Biochemist: Which surface does this minibinder cover? The target is a putative inositol-1-monophosphatase from Rhodospirillales.

Target sequence: MLKAAMDFAIELANAARPIIIQYFRTPNIVDIKYDNTPVTIADRRIEKIMRAMIEDKFPDHGIASEEFAPKNLDAEYVWSLDPIDGTKAFIAGRPSFGTMIGLLHMGNPILGLIDCPILNERWIGGPEVTTTINGNKLMSLVHKTLDQAILTVTSPDMFNCLDAEIFNALKSKCKLTLFSGDCHNFCLLAFGTIDLVVESNLKDYDYLAPSAIITGAGGLLTDWSGLPVKLGSTTHIVAARNHSLHSAAVKILSTKEIKSKAFSSYQQS

Starting binder: GKVLFPVESEGELEDLILIVAAYVEYKHPEIYNSDDDELVAEAIIKLFKKYGFVFPDEDLRRLVREYARRRR

A model of the two together, with the target as the first chain:
């Protein structure tokens, strides 16, 4: 199953590339409605072809995605699809967006593929699949402590006020913090040039493929309480290049459980 | 009992033809790179239908044949 699934994930990613190339950095002719932007059209078309391909190859597998109704999320195998992660980067013409494809077994990520077509990078990995970039093995890396860590987050605008305070506490302990990067931050974490990724306000298809890829590279991606991610399990994630760095980050981020009660009061004020 | 995916406009059809044609090129480059436009068009139509995409056959064939001709 895993070999066939990996080959098929590559086919899905290959199917997305022509549409991405057609719409990337091209003039918009007409925008009649907010929901009919070029990026939303590309997302929907890519998801439609991917769903058709899955129905043809694996009719008993489930599908989790945003643009169309989910299929059989209780199936033994479920595909997680995010055709264009980093829509703001896509709109701006920045290359850091990607296609994310995950495979879940019994709700757990077992395979991830992140395709960055503009960068010509394809990342594939999972718990039983050593992560590669374009088929090449990644190098082993020296473990870092929190004060040596490079921390990334796509945007601080995703945080509510309470989450921003928690994030800033983590940021204050790290050597360097970078903003932007979208799904490519998870790829660079697996590569080893970024040490921590923190995100909030995510849908599950935003972190399932990254979870598999990071695990296959020797890292760890969890919620802010340090619990494994599954279909539908969280909106807040932390990824680290190794277990000790992850534990240090979670220690700071896990104050969120106590602050969740304060967050509820803040939202109502 | 194959799941069907109705194609809702010629714009969507053109995008799907592009994707399906790219897959034909990847899997069967000897067919795709041939001088026989009808052979290429038939390979694209066959795969389009295999995936369960539905569009009026006359219009599908016309647009795929135009694609096949222009690819050279």
């Amino acid at each position: 199953m895993l070999k066939a699934a990996m080959d098929f994930a590559i086919e899905l990613a290959n199917a997305a590339r022509p549409i991405i190339i057609q719409y990337f950095r091209t003039p918009n002719i007409v925008d009649i409605k907010y929901d009919n932007t070029p990026v939303t059209i590309a997302d929907r078309r890519i998801e439609k072809i991917m769903r058709a391909m899955i129905e043809d190859k694996f009719p008993d597998h489930g599908i989790a995605s945003e643009e169309f109704a989910p299929k059989n999320l209780d199936a033994e195998y479920v595909w997680s699809l995010d055709p264009i992660d980093g829509t703001k980067a896509f709109i701006a013409g920045r290359p850091s967006f990607g296609t994310m494809i995950g495979l879940l077994h019994m709700g757990n990520p077992i395979l991830g593929l992140i395709d960055c077509p503009i960068l010509n990078e394809r990342w594939i990995g999972g718990p039983e699949v050593t992560t590669t970039i374009n088929g090449n093995k990644l190098m082993s890396l020296v473990h870092k402590t929190l004060d040596q860590a490079i921390l990334t987050v796509t945007s601080p605008d995703m945080f509510n006020c309470l989450d921003a305070e928690i994030f800033n506490a983590l940021k204050s302990k790290c050597k360097l913090t970078l903003f932007s990067g979208d799904c490519h931050n998870f790829c660079l974490l697996a590569f080893g040039t970024i040490d921590l990724v923190v995100e909030s306000n995510l849908k599950d298809y935003d972190y399932l493929a990254p979870s598999a890829i990071i695990t296959g590279a020797g890292g760890l991606l969890t919620d802010w309480s340090g619990l494994p991610v599954k279909l539908g399990s969280t909106t807040h994630i932390v990824a680290a290049r190794n277990h000790s760095l992850h534990s240090a980050a979670v220690k700071i981020l896990s104050t969120k459980e106590i602050k969740s009660k304060a967050f509820s009061s803040y939202q109502q004020s | 009992g194959k799941v069907l995916f109705p194609v809702e406009s010629e714009g969507e059809l053109e995008d799907l033809i592009l994707i399906v044609a790219a897959y034909v090129e990847y899997k069967h480059p000897e067919i795709y790179n041939s001088d026989d436009d009808e052979l290429v068009a038939e390979a694209i139509i066959k795969l389009f239908k295999k995936y369960g995409f539905v569009f009026p056959d006359e219009d599908l064939r016309r647009l795929v044949r135009e694609y096949a001709r222009r690819r050279r």

Structural biologist: It covers a helical face where the target's A15, P18, I19, I49 and A52 form a nonpolar patch, bordered by charged E11, R45, K48, E55 and D56. All the structures and binding effects we discuss are computed, not measured.

Biochemist: What does Y26->E do in the binder's first helix?

Structural biologist: Predicted binding is stronger, making this variant the incumbent, our best design so far. The tyrosine has no stable target contact, while glutamate grazes the target's N14. So faint a contact hardly explains the gain.

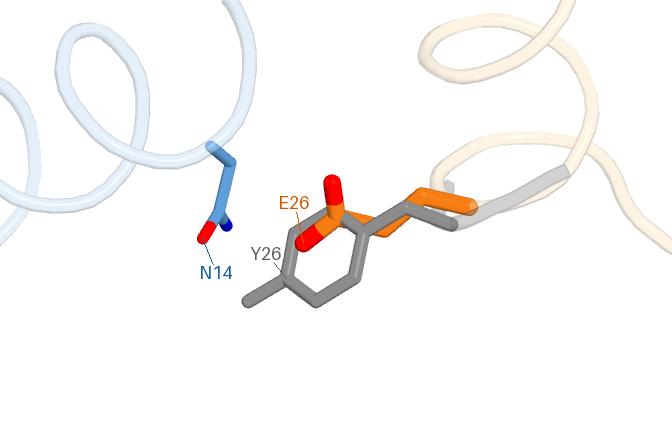
Y26->E near target N14, with the old side chain gray, the new one orange and the target's residues blue. The close-ups each come from a single predicted structure, whose polar contacts are dashed; the text goes by what most predictions agree on, which may be fewer bonds.

Biochemist: And E12->Y + D15->S + I19->W, along the same helix?

Structural biologist: Predicted binding is far weaker, with no reliable placement of the binder. Its E12 and D15 give up salt bridges to target K48 and R45, while bulky tryptophan replaces an isoleucine nestled against target A15, I19 and I49. Any of these could be responsible.

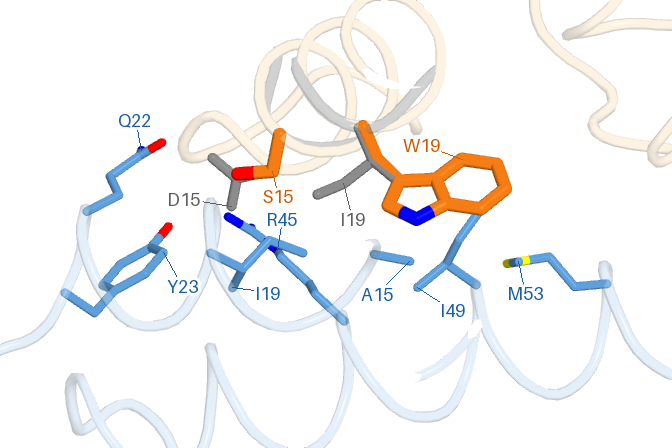
I19->W and D15->S, overlaid on the earlier pose near target A15, I19, Y23, R45 and I49.

Biochemist: What about F5->V + L18->R + K50->R?

Structural biologist: Together they are expected to hurt badly, and the docking becomes uncertain. In the incumbent, loop residue F5 covers target R51, A52 and E55, L18 meets target P18, and K50 pairs with target D56. Shrinking the ring or charging a nonpolar contact might be costly, but neither is isolated.

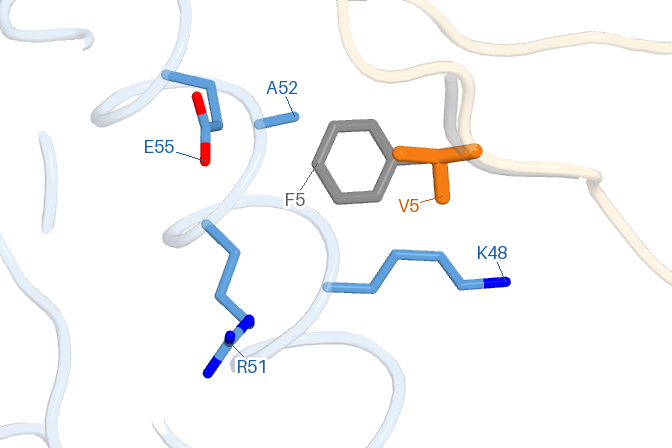
F5->V, overlaid on the earlier pose beside target K48, R51, A52 and E55.

Biochemist: How does E12->W fare alone?

Structural biologist: Modelled binding is much weaker, and no convincing complex emerges. The binder's glutamate lies against target R45 and forms a salt bridge with K48. A large neutral ring probably suits this positive border poorly.

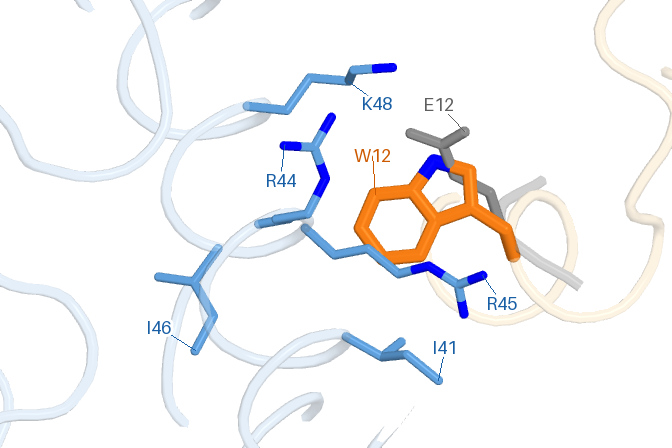
E12->W, overlaid on the earlier pose near target I41, R45 and K48.

Biochemist: And K2->H + V3->I + K27->D?

Structural biologist: That is expected to hurt greatly, leaving the binding geometry unresolved. In the binder's opening loop, K2 has no consistent partner and V3 rests on target E55. Helical K27 pairs with target E11, so aspartate could turn attraction into repulsion, though the accompanying mutations may contribute.

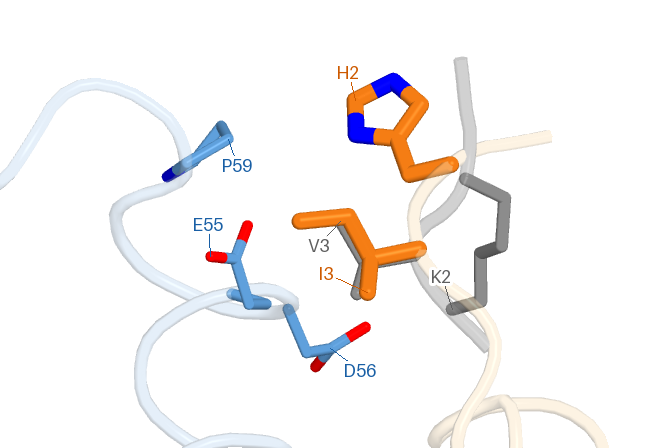
V3->I and K2->H near target E55, D56 and P59.

Biochemist: What happens with D15->A?

Structural biologist: Predicted binding is far weaker, without a dependable pose. The binder's aspartate hydrogen-bonds to target Q22 and Y23 and forms a salt bridge with R45. Alanine can do neither, suggesting that this polar network anchors the helix.

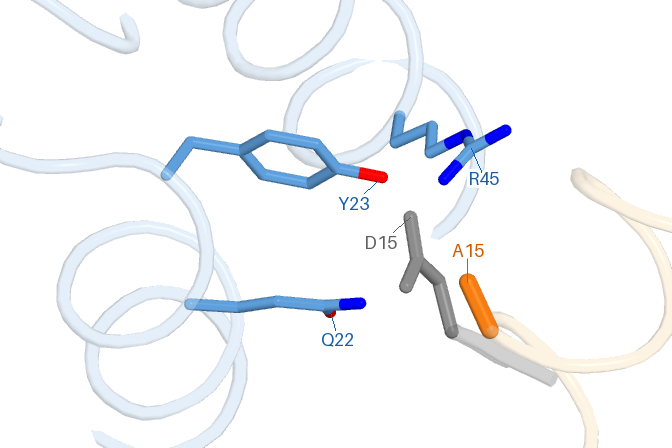
D15->A beside target Q22, Y23 and R45.

Biochemist: And F53->M, in the loop after the binder's third helix?

Structural biologist: It is expected to hurt severely, and the binder's placement is uncertain. Phenylalanine lies against target K48, I49 and A52. Methionine is also nonpolar, so hydrophobicity alone seems insufficient, and shape may matter.

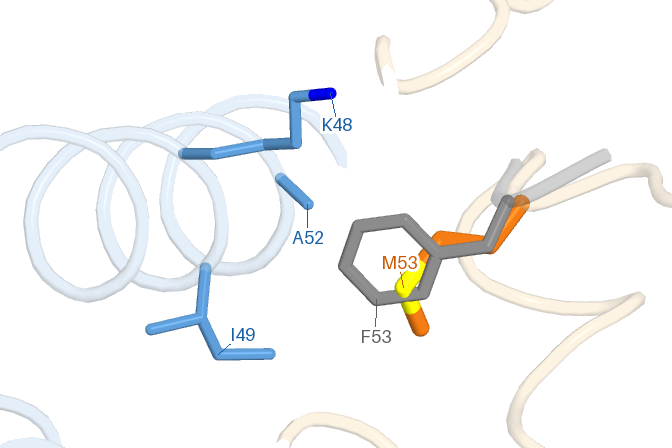
F53->M, overlaid on the earlier pose near target K48, I49 and A52.

Biochemist: What does I19->A do in the first helix?

Structural biologist: Predicted binding is much stronger, and this becomes the incumbent. Alanine still meets target A15 and I49, though no longer I19. The binder's G11 backbone gains a hydrogen bond to target R45, and its L18 and Y23 gain packing against target Q22 and E11, respectively. Binder D15 loses its hydrogen bond to Q22. The smaller side chain may let the whole helix settle more snugly.

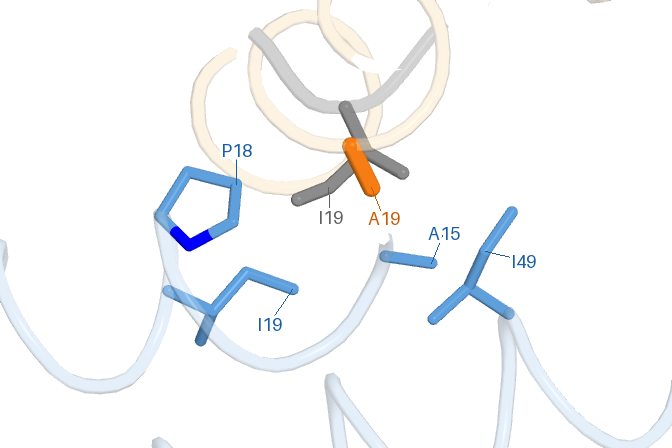
I19->A facing target A15, P18, I19 and I49.

Biochemist: From there, what about F53->E?

Structural biologist: Computed binding is far weaker, with no trustworthy arrangement. The binder's ring rests on target I49 and A52, and placing a carboxylate there probably costs hydration without a compensating interaction.

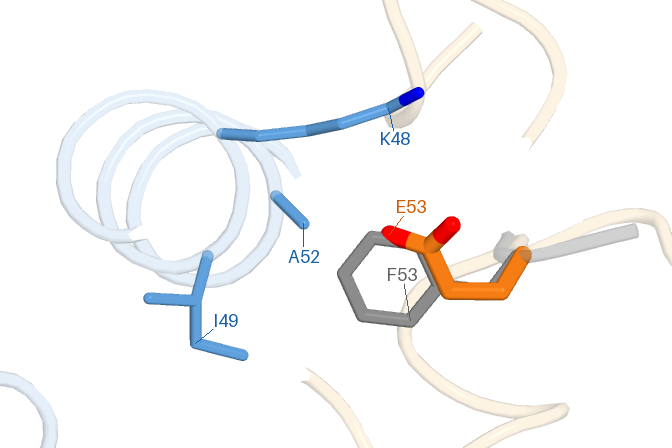
F53->E, overlaid on the earlier pose beside target K48, I49 and A52.

Biochemist: And Y51->L in the third helix?

Structural biologist: Predicted binding is essentially unchanged, so the incumbent keeps tyrosine. Leucine loses target I49 but still reaches A52, M53 and D56, amid some contact shifts elsewhere. Nonpolar bulk apparently suffices here.

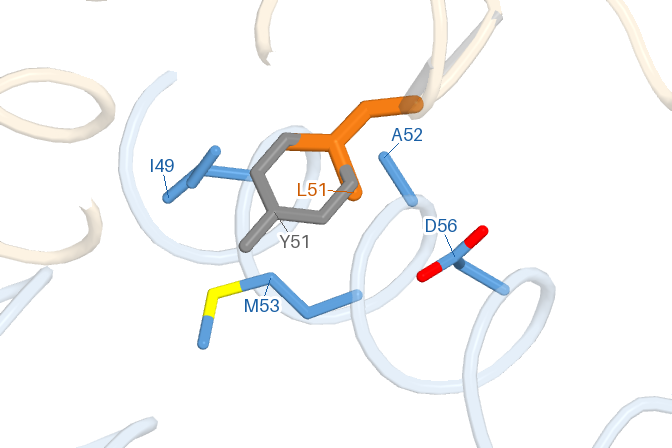
Y51->L against target I49, A52, M53 and D56.

Biochemist: How about Y23->Q + E26->Y + F53->L?

Structural biologist: The combination is expected to help, and it becomes the incumbent. In the first helix, Q23 adds a hydrogen bond to target E11, while the restored Y26 trades a hydrogen bond with target N14 for packing against I10 and E11. Binder L53 only brushes target I49 and A52, and A19 now reaches target I19. No single mutation can take the credit.

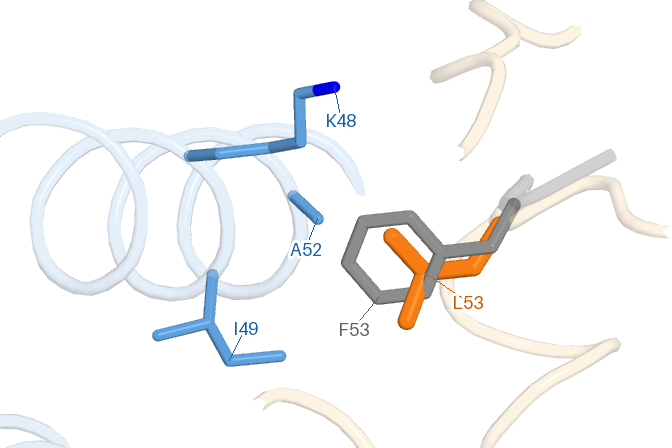
F53->L near target K48, I49 and A52.

Biochemist: What follows from A19->L?

Structural biologist: Predicted binding is much weaker. Leucine keeps target I19 and I49 but exchanges A15 for P18. Although binder D15 regains its hydrogen bond to target Q22, the G11 backbone loses its bond to target R45. Extra bulk plausibly shifts the helix.

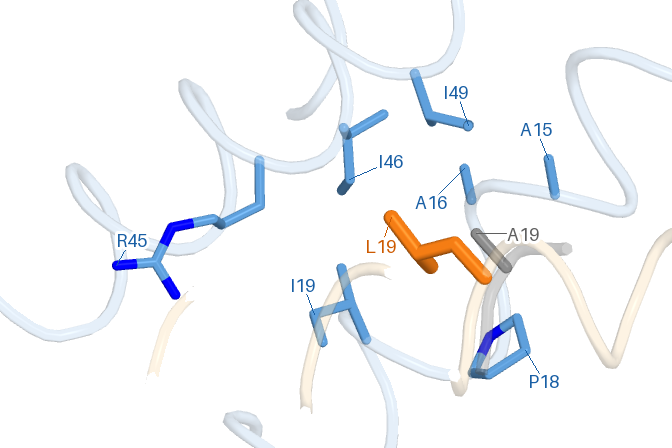
A19->L among target A15, P18, I19, R45 and I49.

Biochemist: And V3->I + A19->I + Y26->E?

Structural biologist: That variant is expected to hurt. Both isoleucines keep their predecessors' partners, but E26 gives up target I10 and E11. Binder L18 and A22 lose packing on target Q22 and P18, and Q23 loses its hydrogen bond to E11. This fits a preference for a small residue at binder position 19 without isolating it.

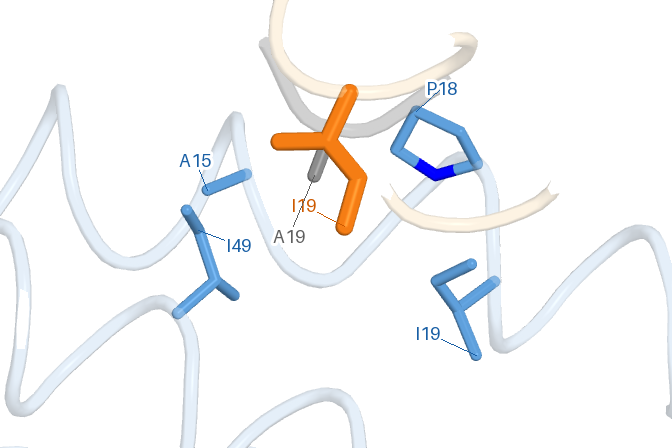
A19->I facing target A15, P18, I19 and I49.

Biochemist: What about E12->W + A19->Y + Y26->T?

Structural biologist: Modelled binding is far weaker, and the binder has no credible placement. The salt bridge to target K48 goes, as does the ring against target I10 and E11, while tyrosine may crowd the nonpolar patch. Given its earlier result, E12->W could be enough by itself.

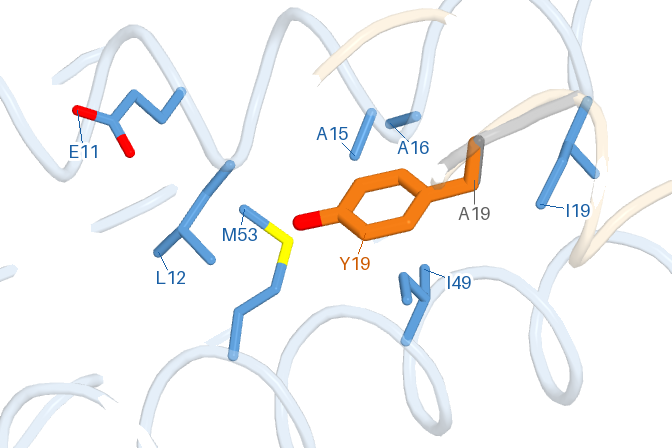
A19->Y, overlaid on the earlier pose near target A15, I19, I49 and M53.

Biochemist: And E8->I, in the loop before the first helix?

Structural biologist: It is expected to hurt substantially, leaving the pose in doubt. The binder's E8 only skims target K48, so direct contacts don't explain an effect this large.

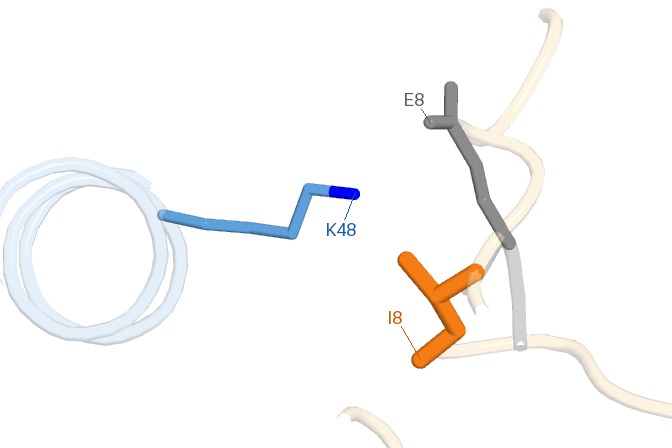
E8->I, overlaid on the earlier pose beside target K48.

Biochemist: What does Y26->W do?

Structural biologist: Predicted binding stays about level, and the incumbent stands. Tryptophan covers target I10 and E11 as tyrosine does, while binder Q23 picks up target M53. Either ring seems adequate at this edge.

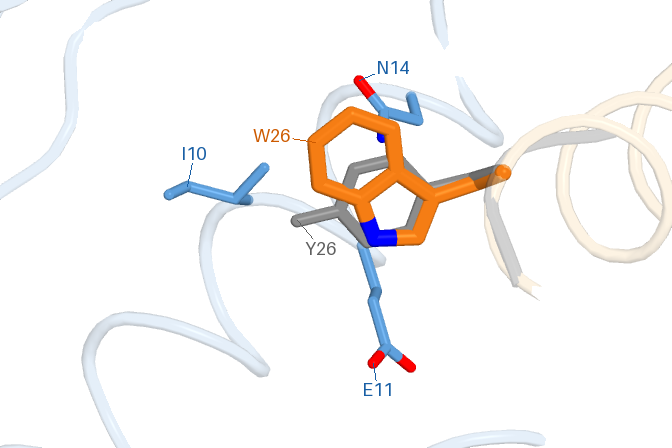
Y26->W near target I10, E11 and N14.

Biochemist: Which design ranks highest overall?

Structural biologist: The one carrying I19->A + Y23->Q + F53->L, with binder position 26 back at tyrosine. Its predicted binding is much stronger than the starting design's, and its interface is modelled with confidence.

Final binder: GKVLFPVESEGELEDLILAVAAQVEYKHPEIYNSDDDELVAEAIIKLFKKYGLVFPDEDLRRLVREYARRRR

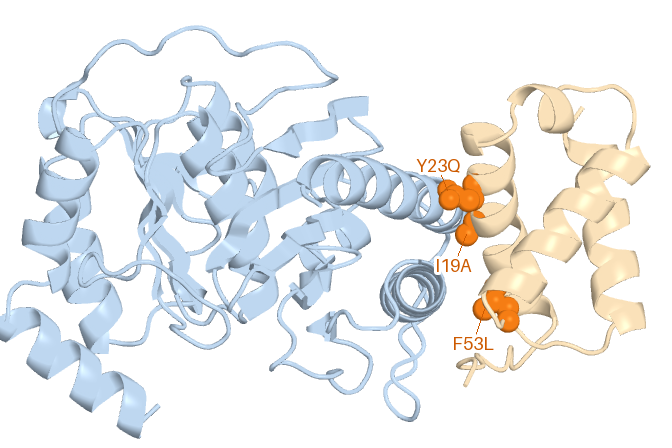
The final complex, with the target pale blue, the binder pale orange and side chains that differ from the start as orange spheres.

Biochemist: So what does this target want from a binder?

Structural biologist: The predictions favor acidic residues at binder positions 12 and 15, facing target K48, R45 and Y23, and a small alanine at 19 against the nonpolar patch. They also favor keeping the binder's E8, for unclear reasons. Binder Q23 and an aromatic ring at 26 suit the region around target E11, although glutamate at 26 ranks above tyrosine in the starting context. Position 51 accepts tyrosine or leucine. The binder's F5, L18 and K50 supply further contacts, but none is varied alone.

The predictions argue against stripping those acidic anchors, adding bulk at 19, or putting methionine or glutamate at 53, where leucine is supported only in combination with other mutations.